The target is a head-tail joining protein from Xanthobacter. The site is a patch of strands and adjoining loops, met by an antibody Fv whose heavy and light chains are called HC and LC here.

Target sequence: MDAYSAGVDLYFEDPHLGRSALYRAGGVGSGLTVTVVETRSDAEASYGQARVVAETGVFDLRVSEVSAPAEGDTLTFKGRTYVVTGAPVMNAARDVWTLTTRPS

Starting Fv: VH: QVQLVQSGAEVKKPGSSVKVSCKASGGTIRNLMLGWVRQAPGQGLEWVGSVFPEAEDRNYARKFQGRVTITADKSSNIAYMELTSLRFEDTAVYYCARLMEIPVNGYIYEFKDAFDVWGQGTTVTVSS VL: QSALTQPPSASGSPGQSVTISCTGTYNDVGKFNHVSWYQQHAGKVPKLMIFEVSKRPSGVPDRFSGSKSGNTASLTVSGLQAEDEADYYCSSSEGSNTDIVFGGGTKLTVL

Folding the sequences together gives this model.
């Protein structure tokens, strides 16, 4: 087990962070199982500033699970379906995508 | 090997509700995508809706939206389909069925739009 | 209510080939490879015969084959046998959403 593989897998496989979701390219078909980490960035900050962005979801997922995420793809997480709304952002290590989404 | 066993036949009056159960064995329903397909007497197959319990993903055919609720109880390993405001044309055999899953790698599964395991069916008769 | 059109019946003699069509739109048949075929004997539950247009599940004989051209998918049963007498249904996903739709069914008679 190398250090990079152990590091990213520890993040996604932490039961307090990682959770199963269903990913659909273009929002079509029955989908692909993935593990995502929901980040609490804009929703928590907006809540404290009286400007609410409660409908934005930010999710991390591994490049090894979805190699080319795109705007218009969908993710069902904890019973809500989200649409990828912008260009996915890859981290410096090139092993994690960050997706900005909105409820569909 | 996953098997699906459904609850017994129901006779219901128009305007009432029915709740059909589907118990899985040989696997846990949290990891299955389960669909409900019905067949009226002498008629063809009709998709009602599907659930993937792990992600709480639920999809319903447009003609049933507002009347159908599909749920799963992970602790009992039972999925349910509840249909309300029953009409005479809801008389049918209701099947639960698993969507085929194909491993993509060691941790990722892709669901196909294909039902490869079927329950025995539950006859629901709507009669006054 | 079906979005997919199948002939209501088809027939053939033992040993012959029969092809059953399933016609939809670009968005439900043509664009993606989501077509499946089911066999249903009278009084029995459906059985998956073909998925992803042309793939056979384990245990399905290779005399069952599937294809598509444009917006029409086809199931071909070669070497027709008496036990092939059944109803056959196609299905696919609607390409603009997650719904699954079935064809109206084809009763195959072995003469």
């Amino acid at each position: 087990m190398d250090a990079y593989s152990a590091g990213v897998d520890l993040y996604f496989e932490d039961p307090h962070l990682g959770r199963s979701a269903l990913y659909r390219a273009g929002g079509v078909g029955s989908g692909l199982t993935v593990t995502v980490v929901e980040t609490r960035s804009d929703a928590e900050a907006s809540y404290g500033q009286a400007r609410v962005v409660a409908e934005t979801g930010v999710f991390d997922l591994r490049v090894s699970e979805v190699s080319a995420p795109a705007e218009g793809d969908t993710l069902t997480f904890k019973g809500r379906t989200y649409v990828v709304t912008g260009a996915p952002v890859m981290n410096a290590a090139r092993d994690v995508w960050t997706l900005t989404t909105r409820p569909s | 090997q996953v098997q699906l066993v459904q609850s017994g036949a129901e006779v219901k009056k128009p305007g009432s509700s029915v709740k059909v159960s589907c118990k899985a064995s040989g696997g846990t329903i949290r990891n299955l995508m389960l669909g409900w397909v019905r067949q009226a007497p002498g008629q063809g197959l009709e998709w009602v809706g599907s659930v993937f319990p792990e992600a709480e993903d639920r999809n319903y055919a447009r003609k049933f939206q507002g009347r159908v609720t599909i749920t799963a109880d992970k602790s009992s390993n039972i999925a349910y389909m509840e249909l309300t405001s029953l009409r005479f044309e809801d008389t049918a055999v209701y099947y639960c069925a698993r969507l085929m899953e194909i491993p993509v790698n060691g941790y990722i599964y892709e669901f196909k739009d294909a039902f490869d395991v079927w329950g025995q069916g539950t006859t629901v008769t709507v009669s006054s | 209510q079906s979005a997919l059109t199948q002939p209501p019946s088809a027939s053939g003699s033992p040993g012959q080939s029969v092809t059953i069509s399933c016609t939809g739109t670009y968005n439900d048949v043509g664009k993606f490879n989501h077509v499946s075929w089911y066999q249903q004997h009278a009084g029995k539950v459906p059985k998956l015969m073909i998925f992803e247009v042309s793939k056979r599940p384990s245990g399905v004989p290779d005399r069952f084959s599937g294809s598509k051209s444009g917006n029409t998918a086809s199931l071909t049963v070669s070497g027709l046998q008496a036990e092939d007498e059944a109803d056959y249904y196609c299905s696919s996903s609607e390409g603009s959403n997650t719904d699954i739709v079935f064809g109206g069914g084809t009763k195959l008679t072995v003469l």

Numbering is sequential along each chain, and residues without an HC or LC label belong to the target. In the starting model, CDR-H2 lay over Ser20 to Arg24 and Thr76 to Gly79, CDR-H3 followed Ser30 to Thr33, and the LC bordered the loop around Val28. All structures and binding outcomes below are computed predictions rather than measurements.

## Round 1: HC 111

The edit was HC p.Phe111Leu. The phenylalanine rested against Leu22, Ser30 and Thr33, with its backbone hydrogen-bonded to that of Gly31. The variant was predicted to bind far worse than the starting design. It could not be placed reliably on the target, which suggests that leucine, though hydrophobic, could not replace the broad, flat ring.

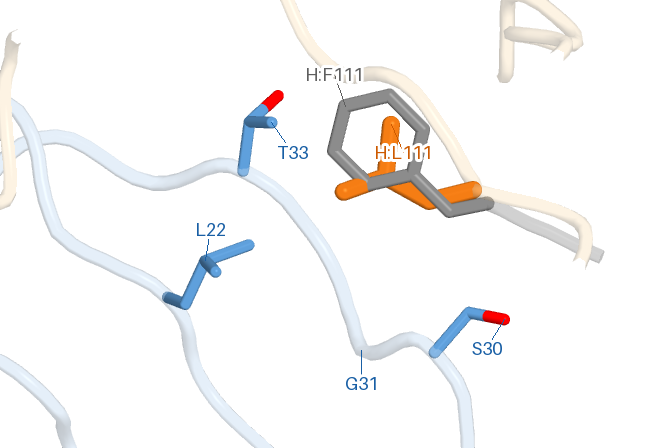
HC p.Phe111Leu is shown with the old side chain in gray, the new in orange, and target Leu22, Ser30, Gly31 and Thr33 in blue. Each close-up shows one of several predicted models, with close polar atoms joined by dashes; the text counts only contacts that most of the models share.

## Round 2: HC 55 and 111

HC p.Ala55Glu/p.Phe111Leu repeated that substitution and also replaced an alanine that touched Ala21 and shared a backbone hydrogen bond with Gly79. The pair ranked far worse. No dependable binding geometry emerged, and since the leucine alone had done as much, the glutamate could not be judged.

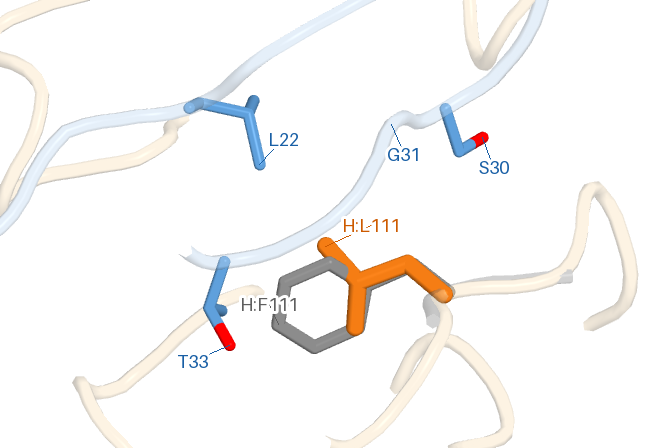
HC p.Phe111Leu is overlaid on the earlier design's pose, beside Leu22, Ser30, Gly31 and Thr33.

## Round 3: HC 57

HC p.Asp57Ser changed an aspartate that formed a salt bridge with Arg24, hydrogen-bonded to Thr76, and lay against Leu22 and Thr76. The modelled interface deteriorated. Serine kept only the packing against Thr76, so the likely cost was the carboxylate, which complemented both the arginine's charge and the threonine's hydroxyl.

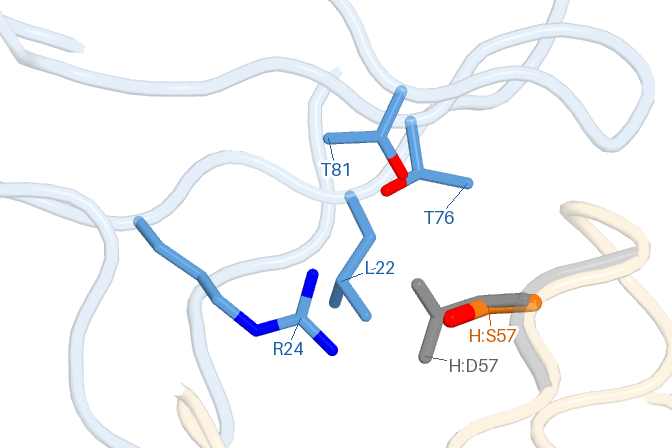
HC p.Asp57Ser appears with Leu22, Arg24, Thr76 and Thr81.

## Round 4: HC 104, 108 and 109

In CDR-H3 came HC p.Val104Leu/p.Ile108Tyr/p.Tyr109Asn. The valine grazed Leu32, the isoleucine leaned on Leu32 and Glu65, and the tyrosine held Thr33 through its backbone. Predicted binding was about the same, and the edits were not kept. Those contacts all survived, with HC Tyr108 also reaching Thr33. HC 109 probably tolerated asparagine because its hydrogen bonds came from the main chain.

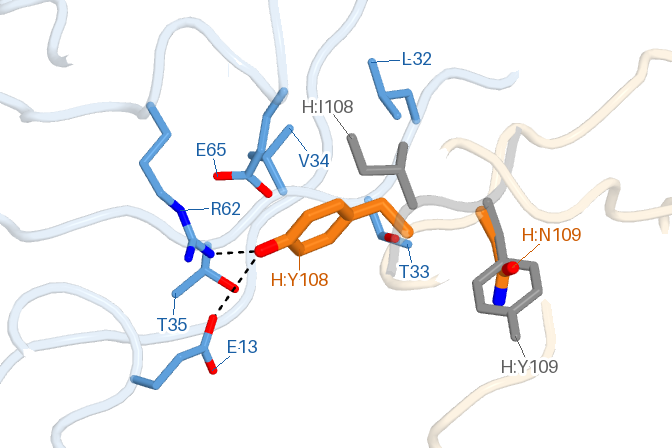
HC p.Ile108Tyr/p.Tyr109Asn is drawn with target residues including Leu32, Thr33 and Glu65.

## Round 5: LC 97

LC p.Asn97Gly removed a CDR-L3 side chain at a position that brushed Gly27, Val28 and Gly29. The ranking hardly moved, so the starting Fv remained the best design so far. Glycine skimmed the same loop, suggesting that the asparagine had contributed little.

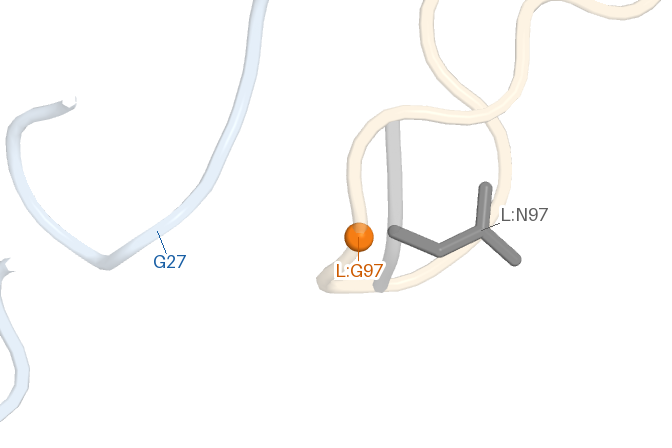
LC p.Asn97Gly is seen next to Gly27.

## Round 6: HC 55 and 111

HC p.Ala55Glu/p.Phe111Trp altered the alanine beside Ala21 and Gly79 and the ring over Leu22, Ser30 and Thr33. This was expected to be a far weaker binder. Its placement was too uncertain to read contacts from. The indole may have been too bulky, but the glutamate could also have been responsible.

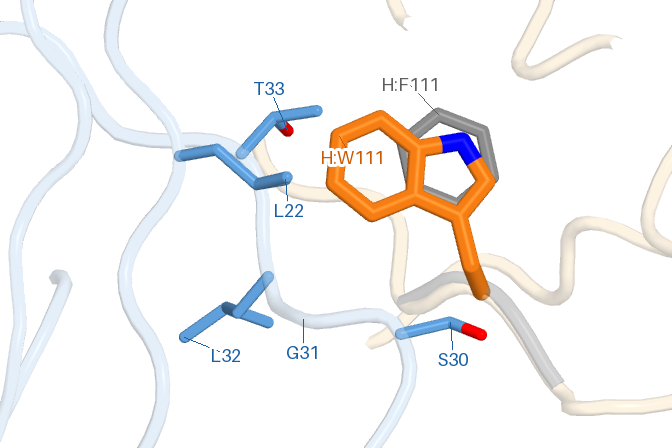
HC p.Phe111Trp is superimposed on the earlier design's pose, with Leu22 and Ser30 to Thr33.

## Round 7: HC 107 and LC 98

HC p.Tyr107Lys was paired with LC p.Thr98Ser. The tyrosine only just reached Thr33, while the threonine sat against Arg24. The modelled interface improved, and both edits were carried forward. The new residues made the same contacts as the old, which leaves the gain unexplained and attributable to neither edit alone.

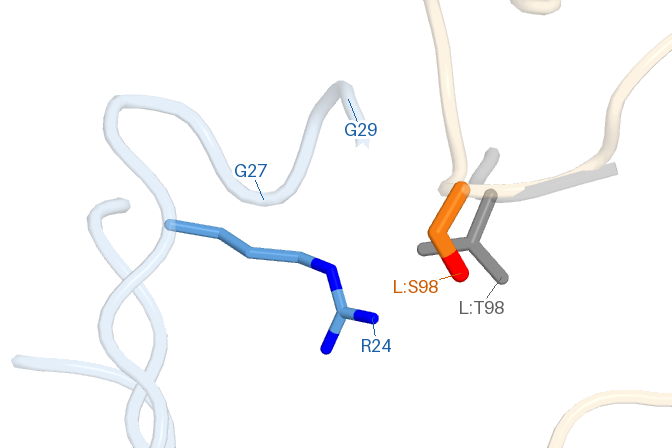
LC p.Thr98Ser is shown near Arg24, Gly27 and Gly29.

## Round 8: HC 107

HC p.Lys107Gly took away the new lysine, which had only a glancing contact with Thr33. The variant ranked worse than the best design so far. Glycine retained that touch, so direct contacts do not explain the drop. Losing a positive charge near an acidic target, or loosening the loop, might have mattered.

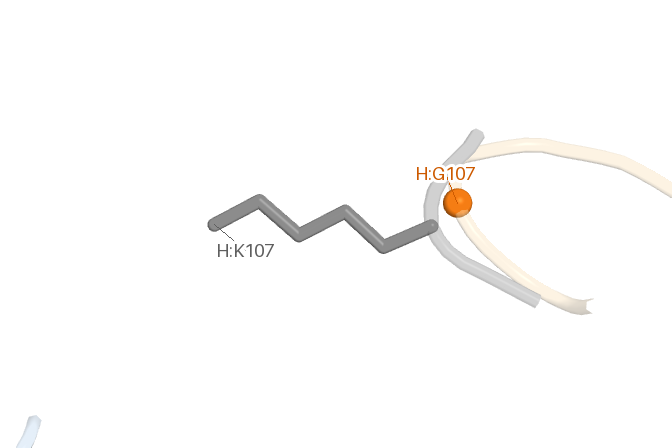
HC p.Lys107Gly is shown with no target residue near enough to draw.

## Round 9: HC 111, LC 96 and 97

HC p.Phe111Leu was combined with LC p.Ser96Asp/p.Asn97Tyr. The phenylalanine covered Leu22, Ser30 and Thr33, whereas the serine lightly met Val28 and the asparagine Gly27 to Gly29. Predicted binding fell steeply. The complex had no trustworthy arrangement, as with every earlier leucine at HC 111, so the effect of the LC edits was obscured.

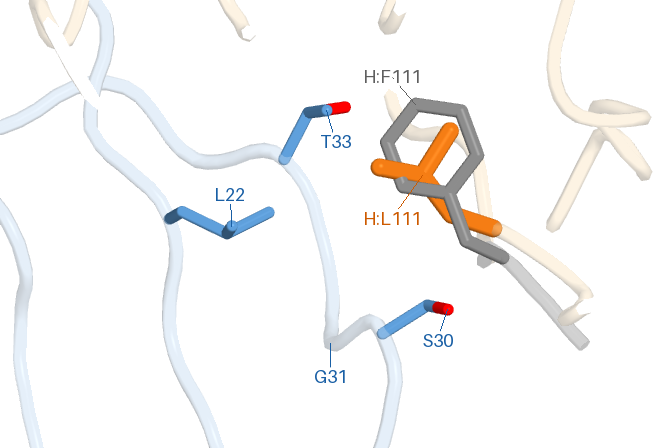
HC p.Phe111Leu appears among Leu22, Ser30, Gly31 and Thr33.

## Round 10: HC 109 and LC 98

HC p.Tyr109Trp and LC p.Ser98Tyr replaced the tyrosine whose backbone bonded to Thr33 and the serine next to Arg24. The result was predicted to bind worse. HC Trp109 preserved the backbone bonds, while LC Tyr98 left Arg24 for Gly29 and Ser30, hydrogen-bonding to the latter. That shift makes bulk at LC 98 the likelier cause, though neither edit was isolated.

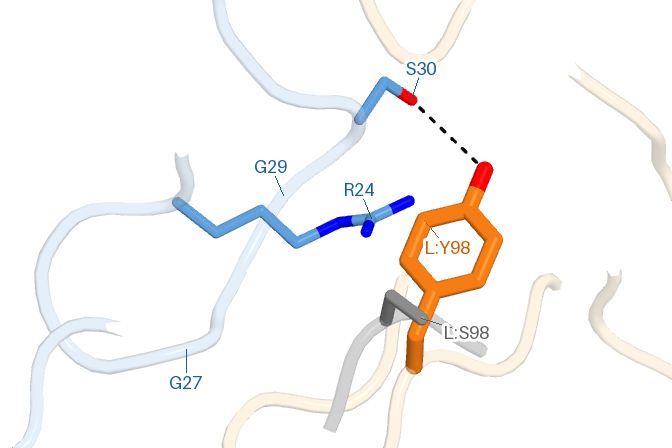
LC p.Ser98Tyr is drawn with Arg24, Gly27, Gly29 and Ser30.

## Round 11: HC 54

HC p.Glu54Arg reversed the charge of a residue that, in the best design so far, touched Ser20 and hydrogen-bonded to it. A weaker binder was expected. Arginine stayed against Ser20 but lost the bond, plausibly because it cannot accept one from a hydroxyl as glutamate can.

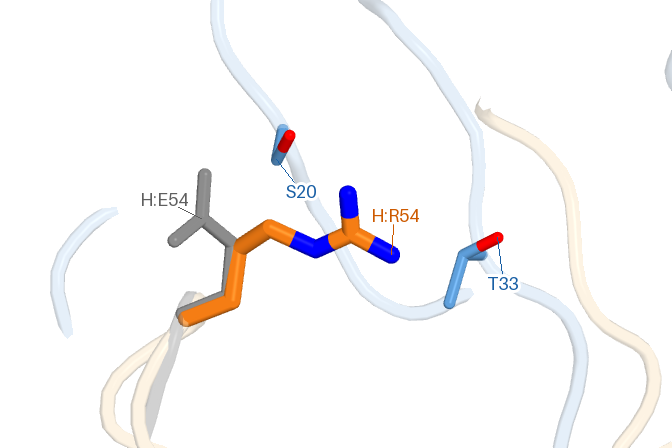
HC p.Glu54Arg is shown with Ser20 and Thr33.

## Round 12: HC 55, 57 and 109

HC p.Ala55Asp/p.Asp57Gln/p.Tyr109Gly changed the alanine by Ala21 and Gly79, the aspartate paired with Arg24, and the tyrosine along Thr33. The design ranked far worse. It gave no reliable contacts to inspect. Losing the charge at HC 57 probably hurt, as in round 3, and the aspartate at HC 55 or a more flexible CDR-H3 may have added to it.

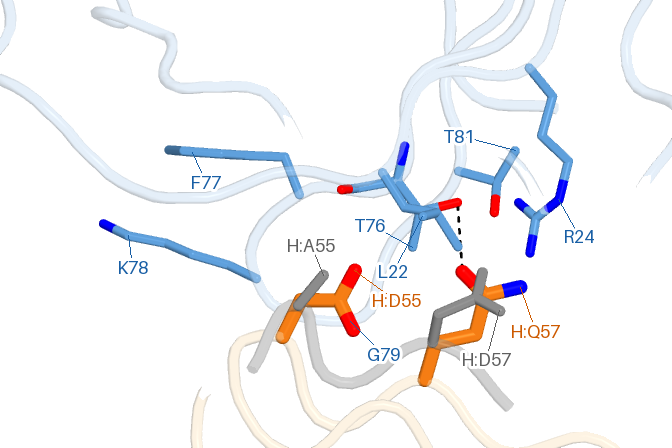
HC p.Ala55Asp/p.Asp57Gln is seen with target residues including Leu22, Arg24, Thr76 and Gly79.

## Round 13: LC 32, 93 and 95

The edits were LC p.Phe32Tyr/p.Ser93Met/p.Gly95Lys. The phenylalanine rested on Val28, the serine grazed Val28 and Gly29, and the glycine brushed Val28. Together they made the modelled interface deteriorate. LC Met93 settled against Gly29 and LC Lys95 against Val28, but LC Tyr32 had no consistent contact and LC Ser98 lost Arg24. The longer side chains may have nudged the LC out of position.

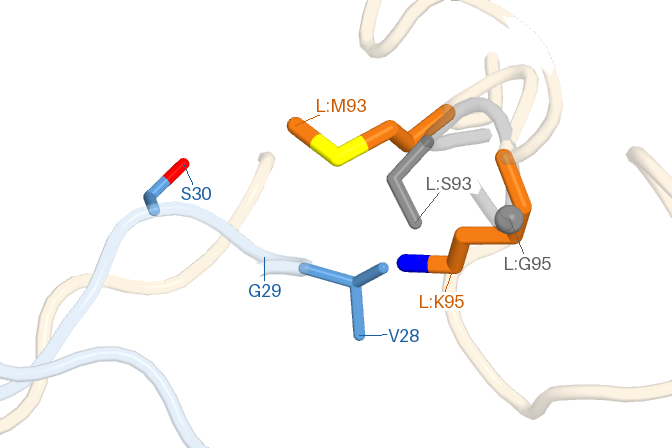
LC p.Ser93Met/p.Gly95Lys appears beside Val28, Gly29 and Ser30.

## Round 14: HC 110 and LC 98

HC p.Glu110Arg came with LC p.Ser98Gly. The glutamate now made only faint contact with Gly31 and Leu32, and the serine lay against Arg24. This variant was predicted to bind far worse. Its position on the target was uncertain, so contacts offer no explanation. Charge reversal beside HC Phe111 is a plausible cause, but this round could not separate the edits.

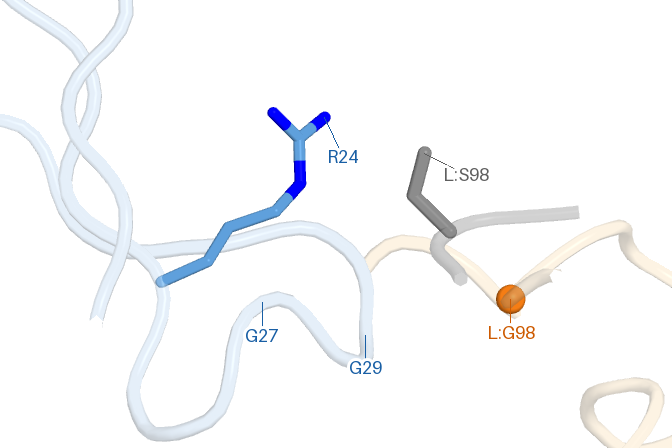
LC p.Ser98Gly is laid onto the earlier design's pose, near Arg24, Gly27 and Gly29.

## Round 15: HC 55

HC p.Ala55Val enlarged the alanine that touched Ala21 and bonded to the Gly79 backbone. It ranked better and became the best design so far. Valine kept both interactions and also reached Ser20 and Thr76, although HC Glu56 lost its contact with Lys78. The compact, nonpolar branch seems to have filled spare room without disturbing the backbone bond.

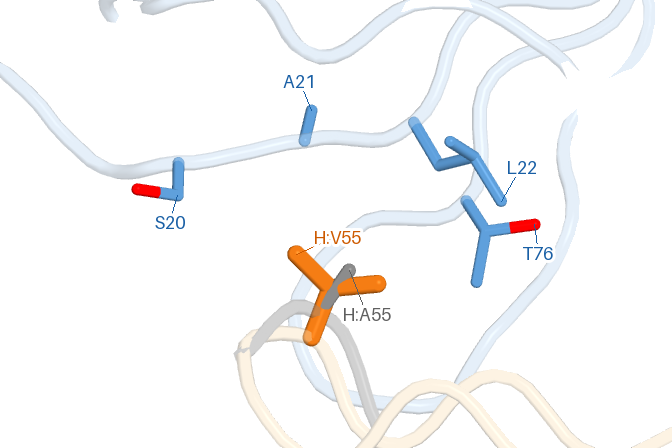
HC p.Ala55Val is shown among Ser20, Ala21, Leu22 and Thr76.

## Round 16: HC 109, LC 97 and 98

HC p.Tyr109Ile joined LC p.Asn97Gly/p.Ser98Gly. The tyrosine's backbone held Thr33, the asparagine skimmed Gly27 to Gly29, and the serine met Arg24. The combination was expected to be a stronger binder and was kept. HC Ile109 maintained the bonds to Thr33, and LC Gly98 only grazed Arg24 and Gly29, but LC Gly97 now formed backbone hydrogen bonds with Gly27 and Gly29.

Glycine at LC 97 alone had not done this in round 5, so adjacent glycines may have let CDR-L3 fit the target loop more closely. A contribution from the isoleucine cannot be excluded. The presence of LC Gly98 here also points toward HC Arg110 as the problem in round 14.

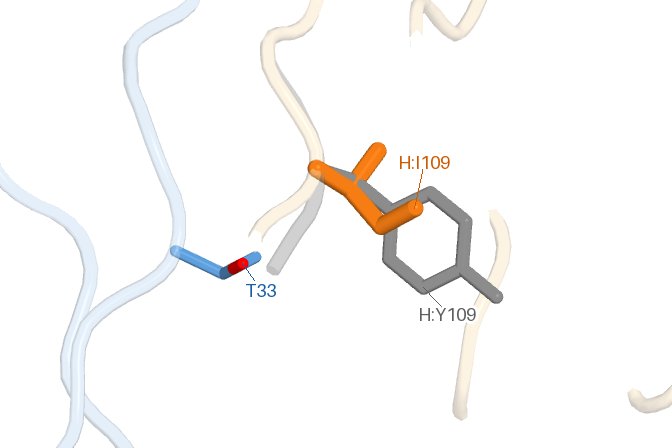
HC p.Tyr109Ile is drawn alongside Thr33.

## The resulting design

The round 16 design was the best overall, ranking far better than the start with a confidently predicted interface. It carried HC p.Ala55Val/p.Tyr107Lys/p.Tyr109Ile and LC p.Asn97Gly/p.Thr98Gly. In this model HC Lys107 formed a salt bridge with Glu13, a possible reason for its value that was not evident in rounds 7 and 8.

Final Fv: VH: QVQLVQSGAEVKKPGSSVKVSCKASGGTIRNLMLGWVRQAPGQGLEWVGSVFPEVEDRNYARKFQGRVTITADKSSNIAYMELTSLRFEDTAVYYCARLMEIPVNGKIIEFKDAFDVWGQGTTVTVSS VL: QSALTQPPSASGSPGQSVTISCTGTYNDVGKFNHVSWYQQHAGKVPKLMIFEVSKRPSGVPDRFSGSKSGNTASLTVSGLQAEDEADYYCSSSEGSGGDIVFGGGTKLTVL

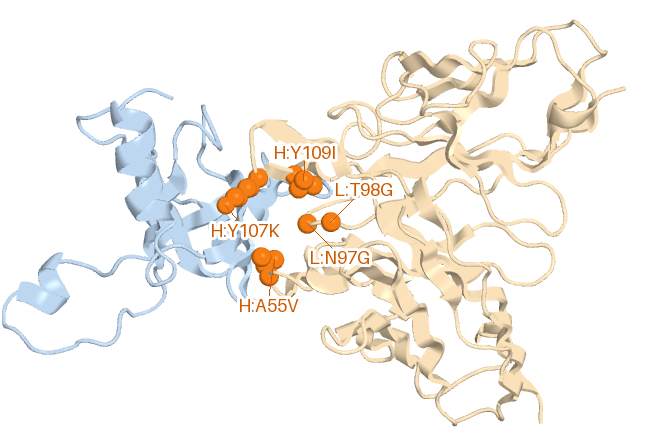
The whole final complex shows the target in pale blue, the binder in pale orange, and side chains that differ from the start as orange spheres.

## What the target wants

The predictions favor a hydrophobic centre over Leu22, formed by HC Phe111 with the unedited HC Met33 and HC Phe52. Around it they favor HC Asp57 for Arg24 and Thr76, HC Glu54 for Ser20, a compact nonpolar valine at HC 55, and lysine at HC 107 within reach of Glu13. HC Asp113, also unedited, hydrogen-bonded to Ser30, while LC Phe32 covered Val28.

Elsewhere the models favor backbone pairing. HC 109 held Thr33 with quite different side chains, and glycines at LC 97 and 98 appeared to suit the Gly27 to Gly29 loop.

The predictions argue most directly against leucine at HC 111, serine at HC 57, arginine at HC 54 and glycine at HC 107. Tryptophan at HC 111, acids at HC 55, arginine at HC 110 and added bulk in CDR-L3 also look best avoided, though these were seen only alongside other edits.